The target is an antitoxin VbhA family protein from Bacteroidales, possibly a single domain of it.

Target sequence: MTIIKTQPHIDLDEYIRQGEPSQKEKASIWQTAIGLQAVDGLHTSEYLRDTACKHIEGEIDIDEARELIRSYYQSKTLREPDDEEKQEADNVSANITKILSSQTLDFSTGDLLAELI

Starting binder sequence: PSLMEELVRLYREVVERYRRGEMSPEVFEELMFLLITALAARSYPRIMKRALRRVRRILEEIERRAAQ

All structures and outcomes here are model predictions, and none has been checked by experiment.

## Design 1: F33I

In the calculations, F33I is predicted to weaken binding. F33 sits on the binder's second helix, where its ring rests against target T32, L36 and L100. With isoleucine there, the binder cannot be placed on the target with confidence. Isoleucine is still hydrophobic, but it is shorter and branches next to the backbone, so its shape may suit this patch poorly. The starting binder remains the parent sequence.

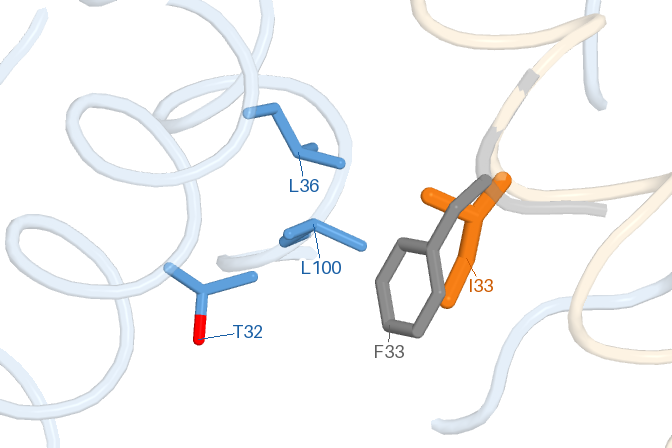
F33I beside target T32, L36 and L100, with the old side chain in gray, the new one in orange and target residues in blue. Each close-up shows one of several predicted models, with close polar atoms joined by dashes; a bond that most other predictions lack is treated as absent in the text.

## Design 2: R19V and A40I

With R19V and A40I in place, predicted binding is much weaker than for the parent sequence. Binder R19, on the first helix, only grazes target S108. Binder A40, on the second, lies against target N95 and I96 and hydrogen bonds to N95 through its backbone. No reliable complex emerges for the variant. Crowding by isoleucine at such a close approach is a plausible cause, though the pair cannot be separated. Neither edit is kept.

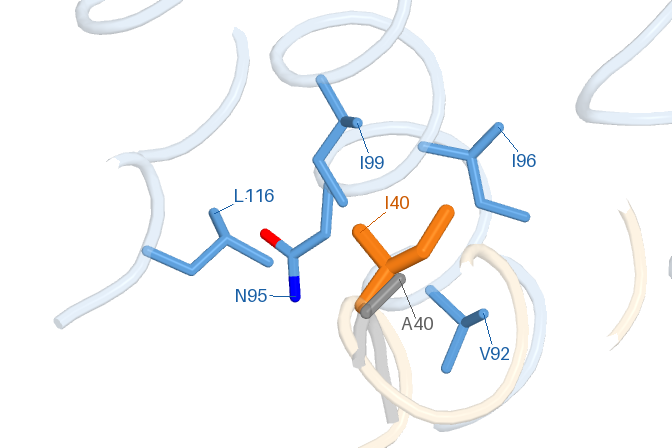
A40I laid onto the parent's pose, near target V92, N95, I96, I99 and L116.

## Design 3: Y11W and A40R

The prediction for Y11W with A40R is that binding is sharply down. Binder Y11, on the first helix, hydrogen bonds to the target backbone at F107 and T109, and tryptophan lacks its hydroxyl. Arginine puts a long, charged chain where the binder's alanine meets target N95 and I96. Either change could explain why the binding mode becomes uncertain, and both are dropped.

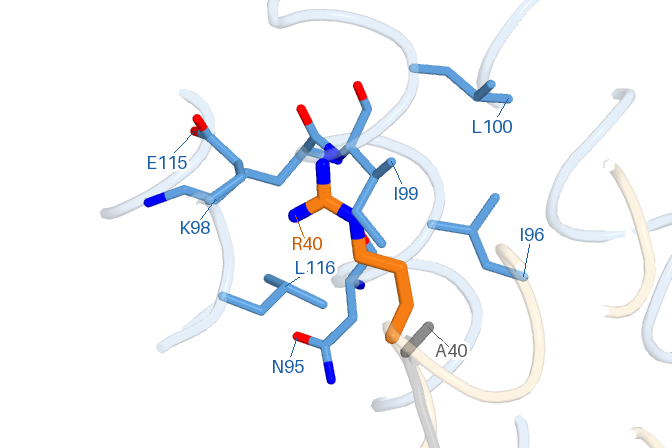
A40R superimposed on the parent's pose, with target N95, I96, I99 and neighbors.

## Design 4: R19Q and A40L

Together, R19Q and A40L likely disfavor complex formation, and strongly so. Glutamine removes the charge from the binder residue that brushes target S108, while leucine adds bulk facing target N95 and I96. The model settles on no trustworthy arrangement. Every enlargement of A40 so far has accompanied a large predicted loss, which suggests limited room, but each has come with a second edit. The parent sequence stands.

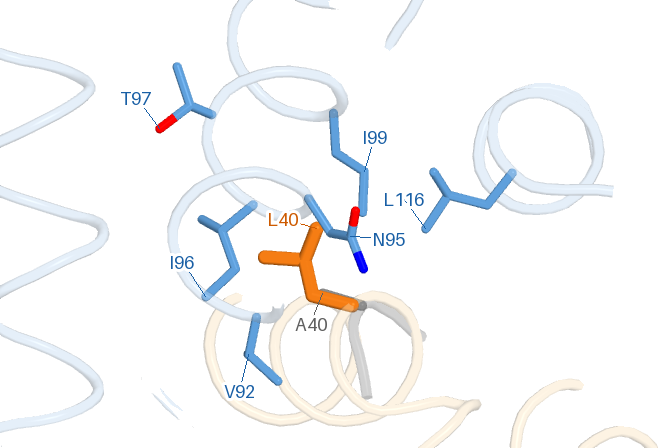
A40L laid onto the parent's pose, among target residues including V92, N95 and I96.

## Design 5: F28Y and I36V

With F28Y and I36V in place, the binder is predicted to outbind the parent sequence. Both lie on its second helix. Y28 keeps the phenylalanine's contact with target F107 and adds a hydrogen bond to that residue's backbone, as its new hydroxyl allows. The smaller V36 stays against target I96 and I99 but trades L112 for L100. Elsewhere, binder L39 loses touch with target L113.

The gain could come from the added hydrogen bond, a more comfortable fit for valine, or both. The two edits are carried forward in the new parent sequence.

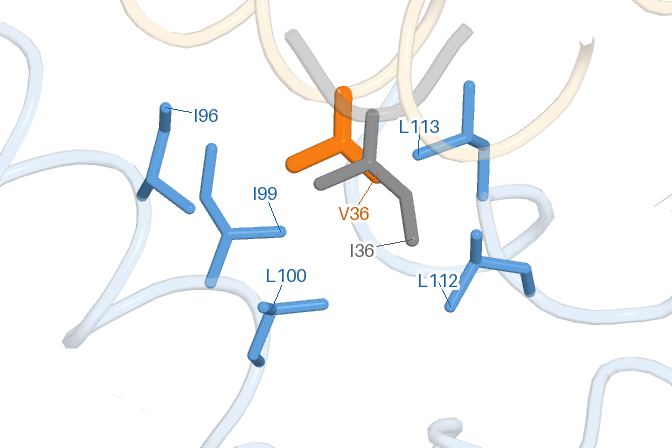
I36V with target I96, I99, L100, L112 and L113.

## Design 6: R46I

Variant R46I gives a large loss in predicted affinity. R46, on the binder's third helix, has no lasting contact with the target, yet replacing it leaves the complex poorly defined. The contacts do not explain this. The charge may matter near target E88, or the residue may support the binder's own fold. R46 stays.

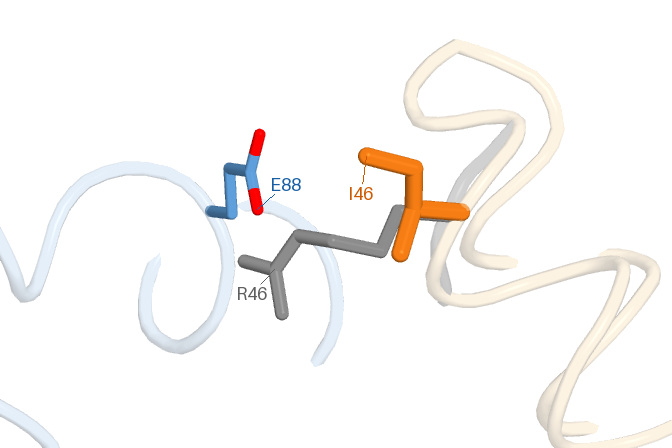
R46I superimposed on the parent's pose, near target E88.

## Design 7: L7I

The calculations predict that L7I weakens binding. L7, on the binder's first helix, only just reaches target L113 in the parent sequence, and isoleucine makes no consistent target contact. Binder V36 also loses target L100. Moving the branch closer to the backbone may shift the helices slightly, so that the effect spreads beyond the edited site. Leucine is retained.

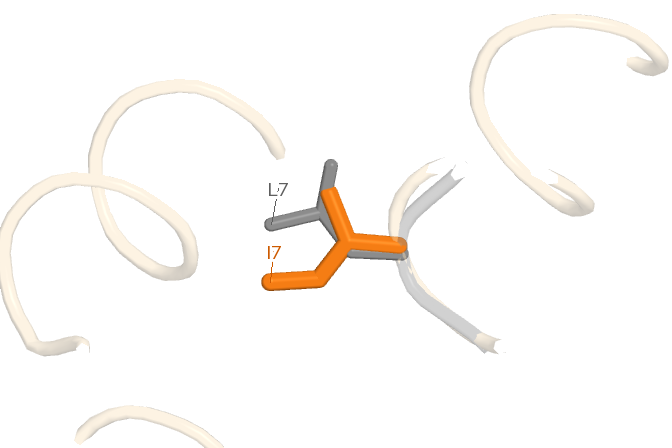
L7I with the old binder laid onto the new pose, where no target residue is close enough to be drawn.

## Design 8: F33I

With F33I in place, now alongside Y28 and V36, modelled binding is much weaker than for the parent sequence. Here the binder's F33 touches target F107 as well as T32, L36 and L100. Isoleucine again yields no dependable complex. A predicted loss in both backgrounds suggests that hydrophobicity alone is not enough at this position. The edit is discarded.

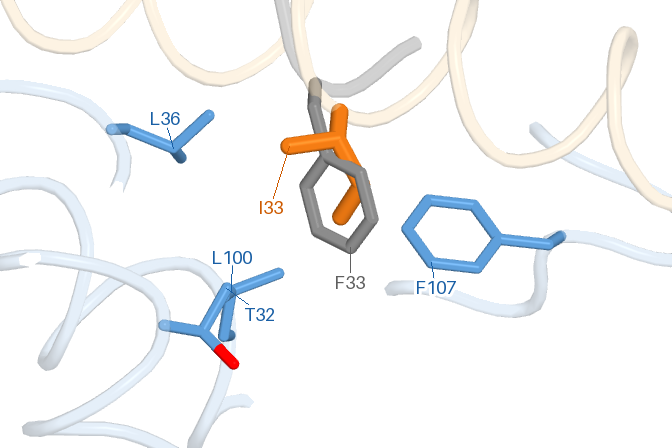
F33I with target T32, L36, L100 and F107.

## Design 9: A40R

For A40R alone, the prediction is that binding is far down. The alanine's snug fit and backbone hydrogen bond at target N95, along with its contact with I96, give way to an uncertain placement of the binder. Arginine probably cannot fit between the helices. This edit is therefore enough for a large predicted loss, and design 3 says little about Y11W. A40 is kept.

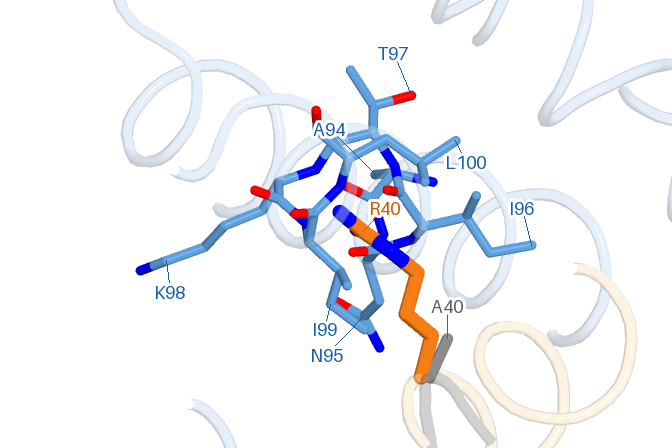
A40R laid onto the parent's pose, against the target stretch from A94 to L100.

## Design 10: A40P

A40P likely disfavors complex formation by a wide margin. Proline is compact, but its ring closes onto the backbone and tends to distort a helix. That could disturb the very stretch of binder that hydrogen bonds to target N95 and rests on I96. No convincing complex is obtained, and the parent sequence is unchanged.

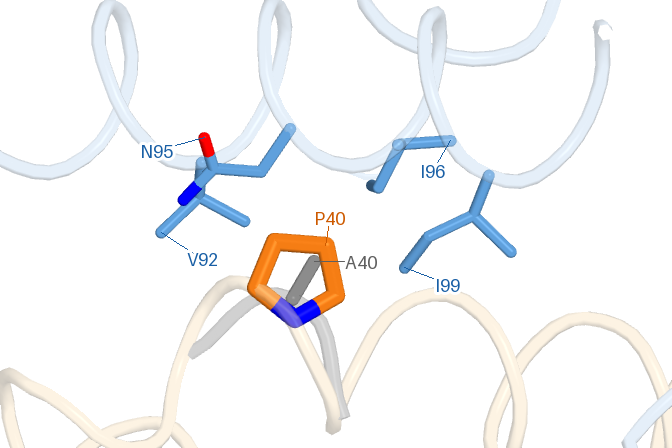
A40P superimposed on the parent's pose, with target V92, N95, I96 and I99.

## Design 11: F33L

With F33L in place, the binder appears in the model to outbind the parent sequence. Leucine keeps target L36 and L100 while giving up T32 and F107, so more contact is not the explanation. Unlike isoleucine, it branches at the same distance from the backbone as phenylalanine, and it sits well in helices. It may therefore reach the same nonpolar patch with less bulk. F33L joins the parent sequence.

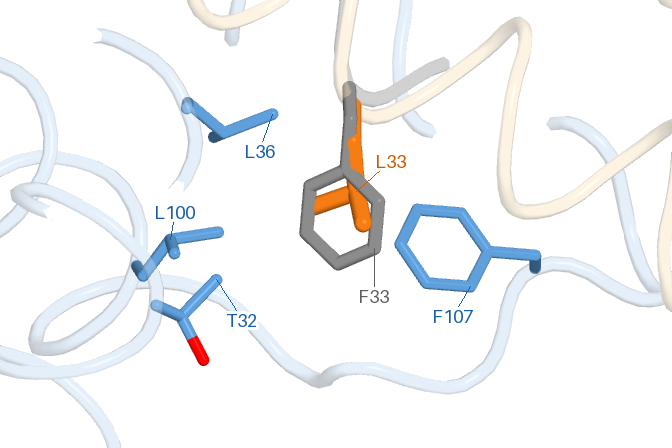
F33L with target T32, L36, L100 and F107.

## Design 12: A40H

Variant A40H shows a steep drop in predicted affinity. A rigid, polar ring replaces the binder's methyl group facing target N95 and I96, and the model loses confidence in the complex. Taken with the other substitutions here, this suggests a site that needs both a very small side chain and an undistorted helix. Alanine remains.

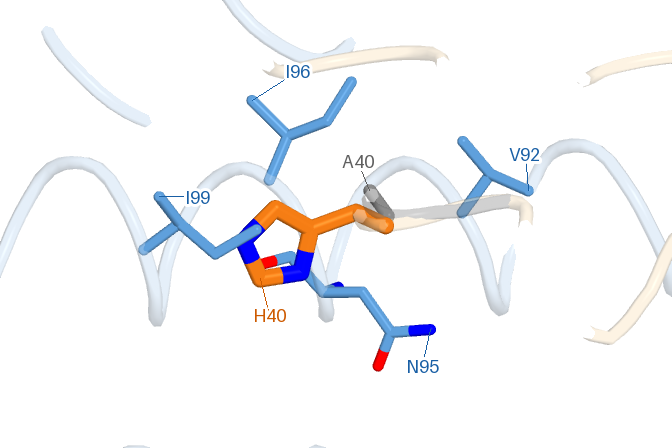
A40H laid onto the parent's pose, beside target V92, N95, I96 and I99.

## Design 13: Y44H

In the calculations, Y44H is predicted to weaken binding greatly. Y44, in the loop between the binder's second and third helices, lies across target E88, N91 and V92 and hydrogen bonds to N91. With histidine, no well-defined complex is found. The smaller, more polar ring probably cannot cover the same surface and still reach N91. The edit is not adopted.

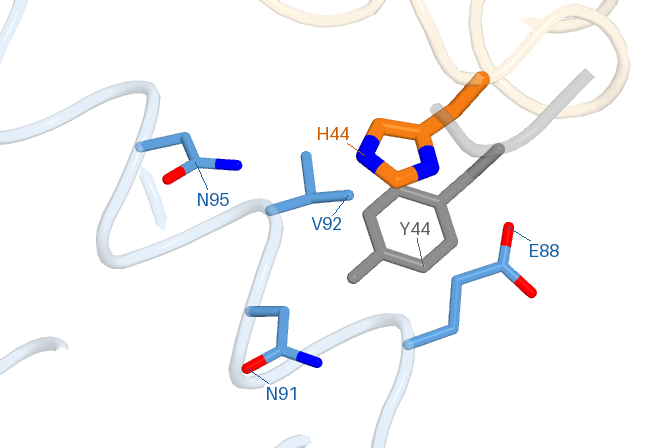
Y44H with target E88, N91, V92 and N95.

## Design 14: M32D and R50W

With M32D and R50W in place, expected binding is far weaker than for the parent sequence. M32, on the binder's second helix, leans on target F107, and aspartate brings a negative charge to that nonpolar contact. R50, on the third helix, forms a salt bridge with target D40 that tryptophan cannot make. The variant has no reliable binding mode, and either edit could be responsible. Both are set aside.

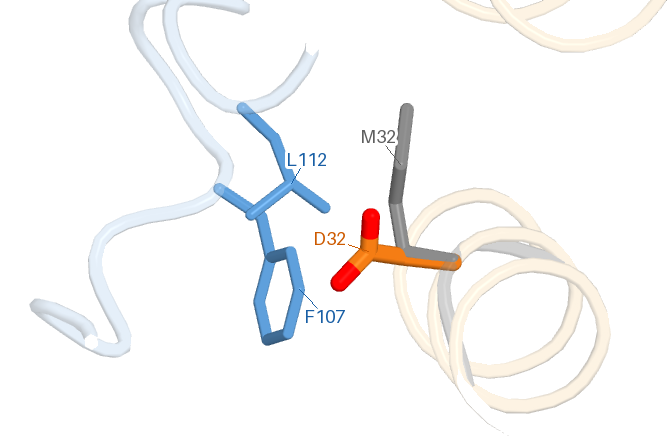
M32D superimposed on the parent's pose, near target F107 and L112.

## Design 15: A41F

The prediction for A41F is that binding is down substantially. A41, at the end of the binder's second helix, touches target V92. With phenylalanine, the binder's position becomes uncertain. A nonpolar ring would suit valine chemically, so the likelier problem is space, as at neighboring A40. The parent sequence keeps A41.

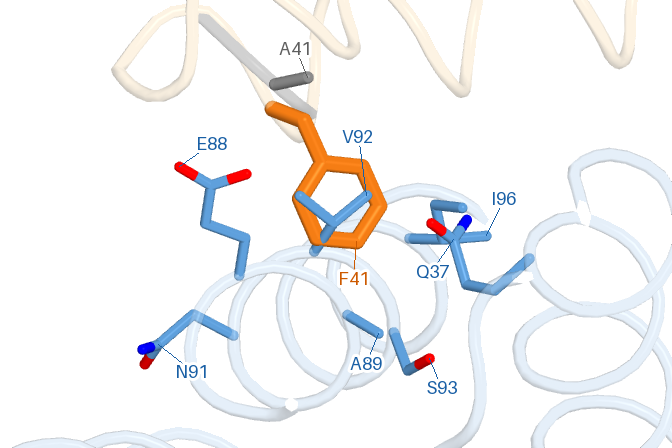
A41F laid onto the parent's pose, among target residues including Q37, V92 and I96.

## Design 16: Y11V and L33N

Y11V with L33N likely disfavors complex formation to a large degree. In the parent sequence, binder Y11 now hydrogen bonds to the backbone of target G110 and contacts G110, L112 and L113. Valine retains only L112. Asparagine at binder position 33 keeps target L36 but loses L100, and binder T37 comes away from target I96. Both edits shrink nonpolar contact, and one removes a hydrogen bond, but their shares of the loss are unknown. Neither is carried forward.

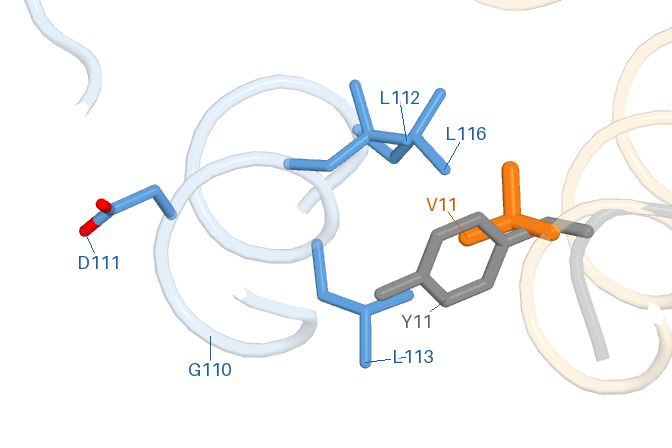
Y11V with target G110, D111, L112, L113 and L116.

## Design 17: L39Y

With L39Y in place, the binder is predicted to outbind the parent sequence by a wide margin. On the binder's second helix, L39 touches target I99 and L116. Tyrosine keeps both and extends to L113 and I117, apparently filling more of the hydrophobic surface at the target's C-terminal end.

Nearby contacts rearrange too. Binder M4 gains target I117, binder Y11 gains target A114, and binder E29 forms a hydrogen bond to target T109. Binder Y28 and M32 leave target F107, and the Y28 hydrogen bond goes with them. The predicted gain may thus reflect a resettling of this whole region as well as the larger ring. L39Y is kept.

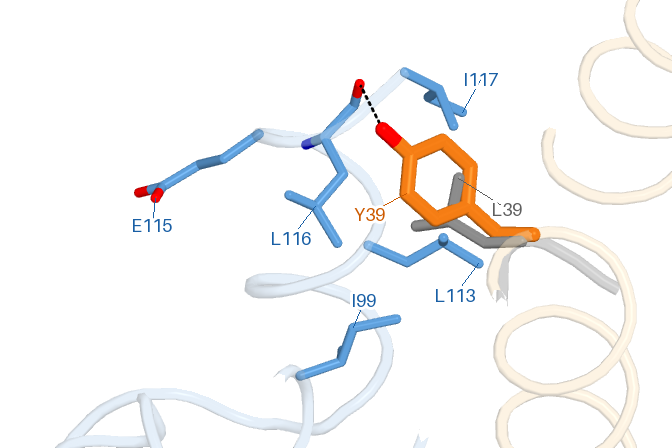
L39Y with target I99, L113, E115, L116 and I117.

## The resulting binder

The best design overall carries F28Y, F33L, I36V and L39Y. Its interface is modelled with confidence, and its predicted binding is far stronger than that of the starting binder.

Final sequence: PSLMEELVRLYREVVERYRRGEMSPEVYEELMLLLVTAYAARSYPRIMKRALRRVRRILEEIERRAAQ

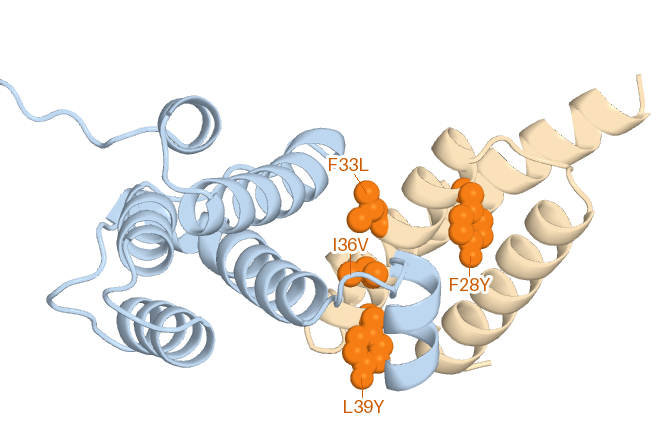
The whole final complex, with the target in pale blue, the binder in pale orange and side chains that differ from the start as orange spheres.

## What this target wants

The predictions favor a second helix whose side chains are closely matched in size to the target's hydrophobic surface. Leucine at binder position 33 meets target T32, L36 and L100, and tyrosine at 39 spans target I99, L113, L116 and I117. Binder V36 lies between them, on target I96, I99 and L113. Its benefit is not separated from that of Y28, which no longer contacts the target in the final model. Binder positions 40 and 41 favor alanine, close against target V92, N95 and I96.

On one flank, the models favor keeping binder Y11, which hydrogen bonds to the backbone of target G110, along with leucine at 7. On the other, they favor binder Y44 for its contact and hydrogen bond with target N91, and R46 for reasons that remain unclear. Binder R50 and R54 face target D40, where a positive charge makes chemical sense, although neither is edited alone.

The predictions argue against added bulk at binder positions 40 and 41, proline at 40, isoleucine at 7, 33 or 46, and histidine at 44. Polar or charged residues at 32 and 33 also look unfavorable, though that evidence comes only from paired edits.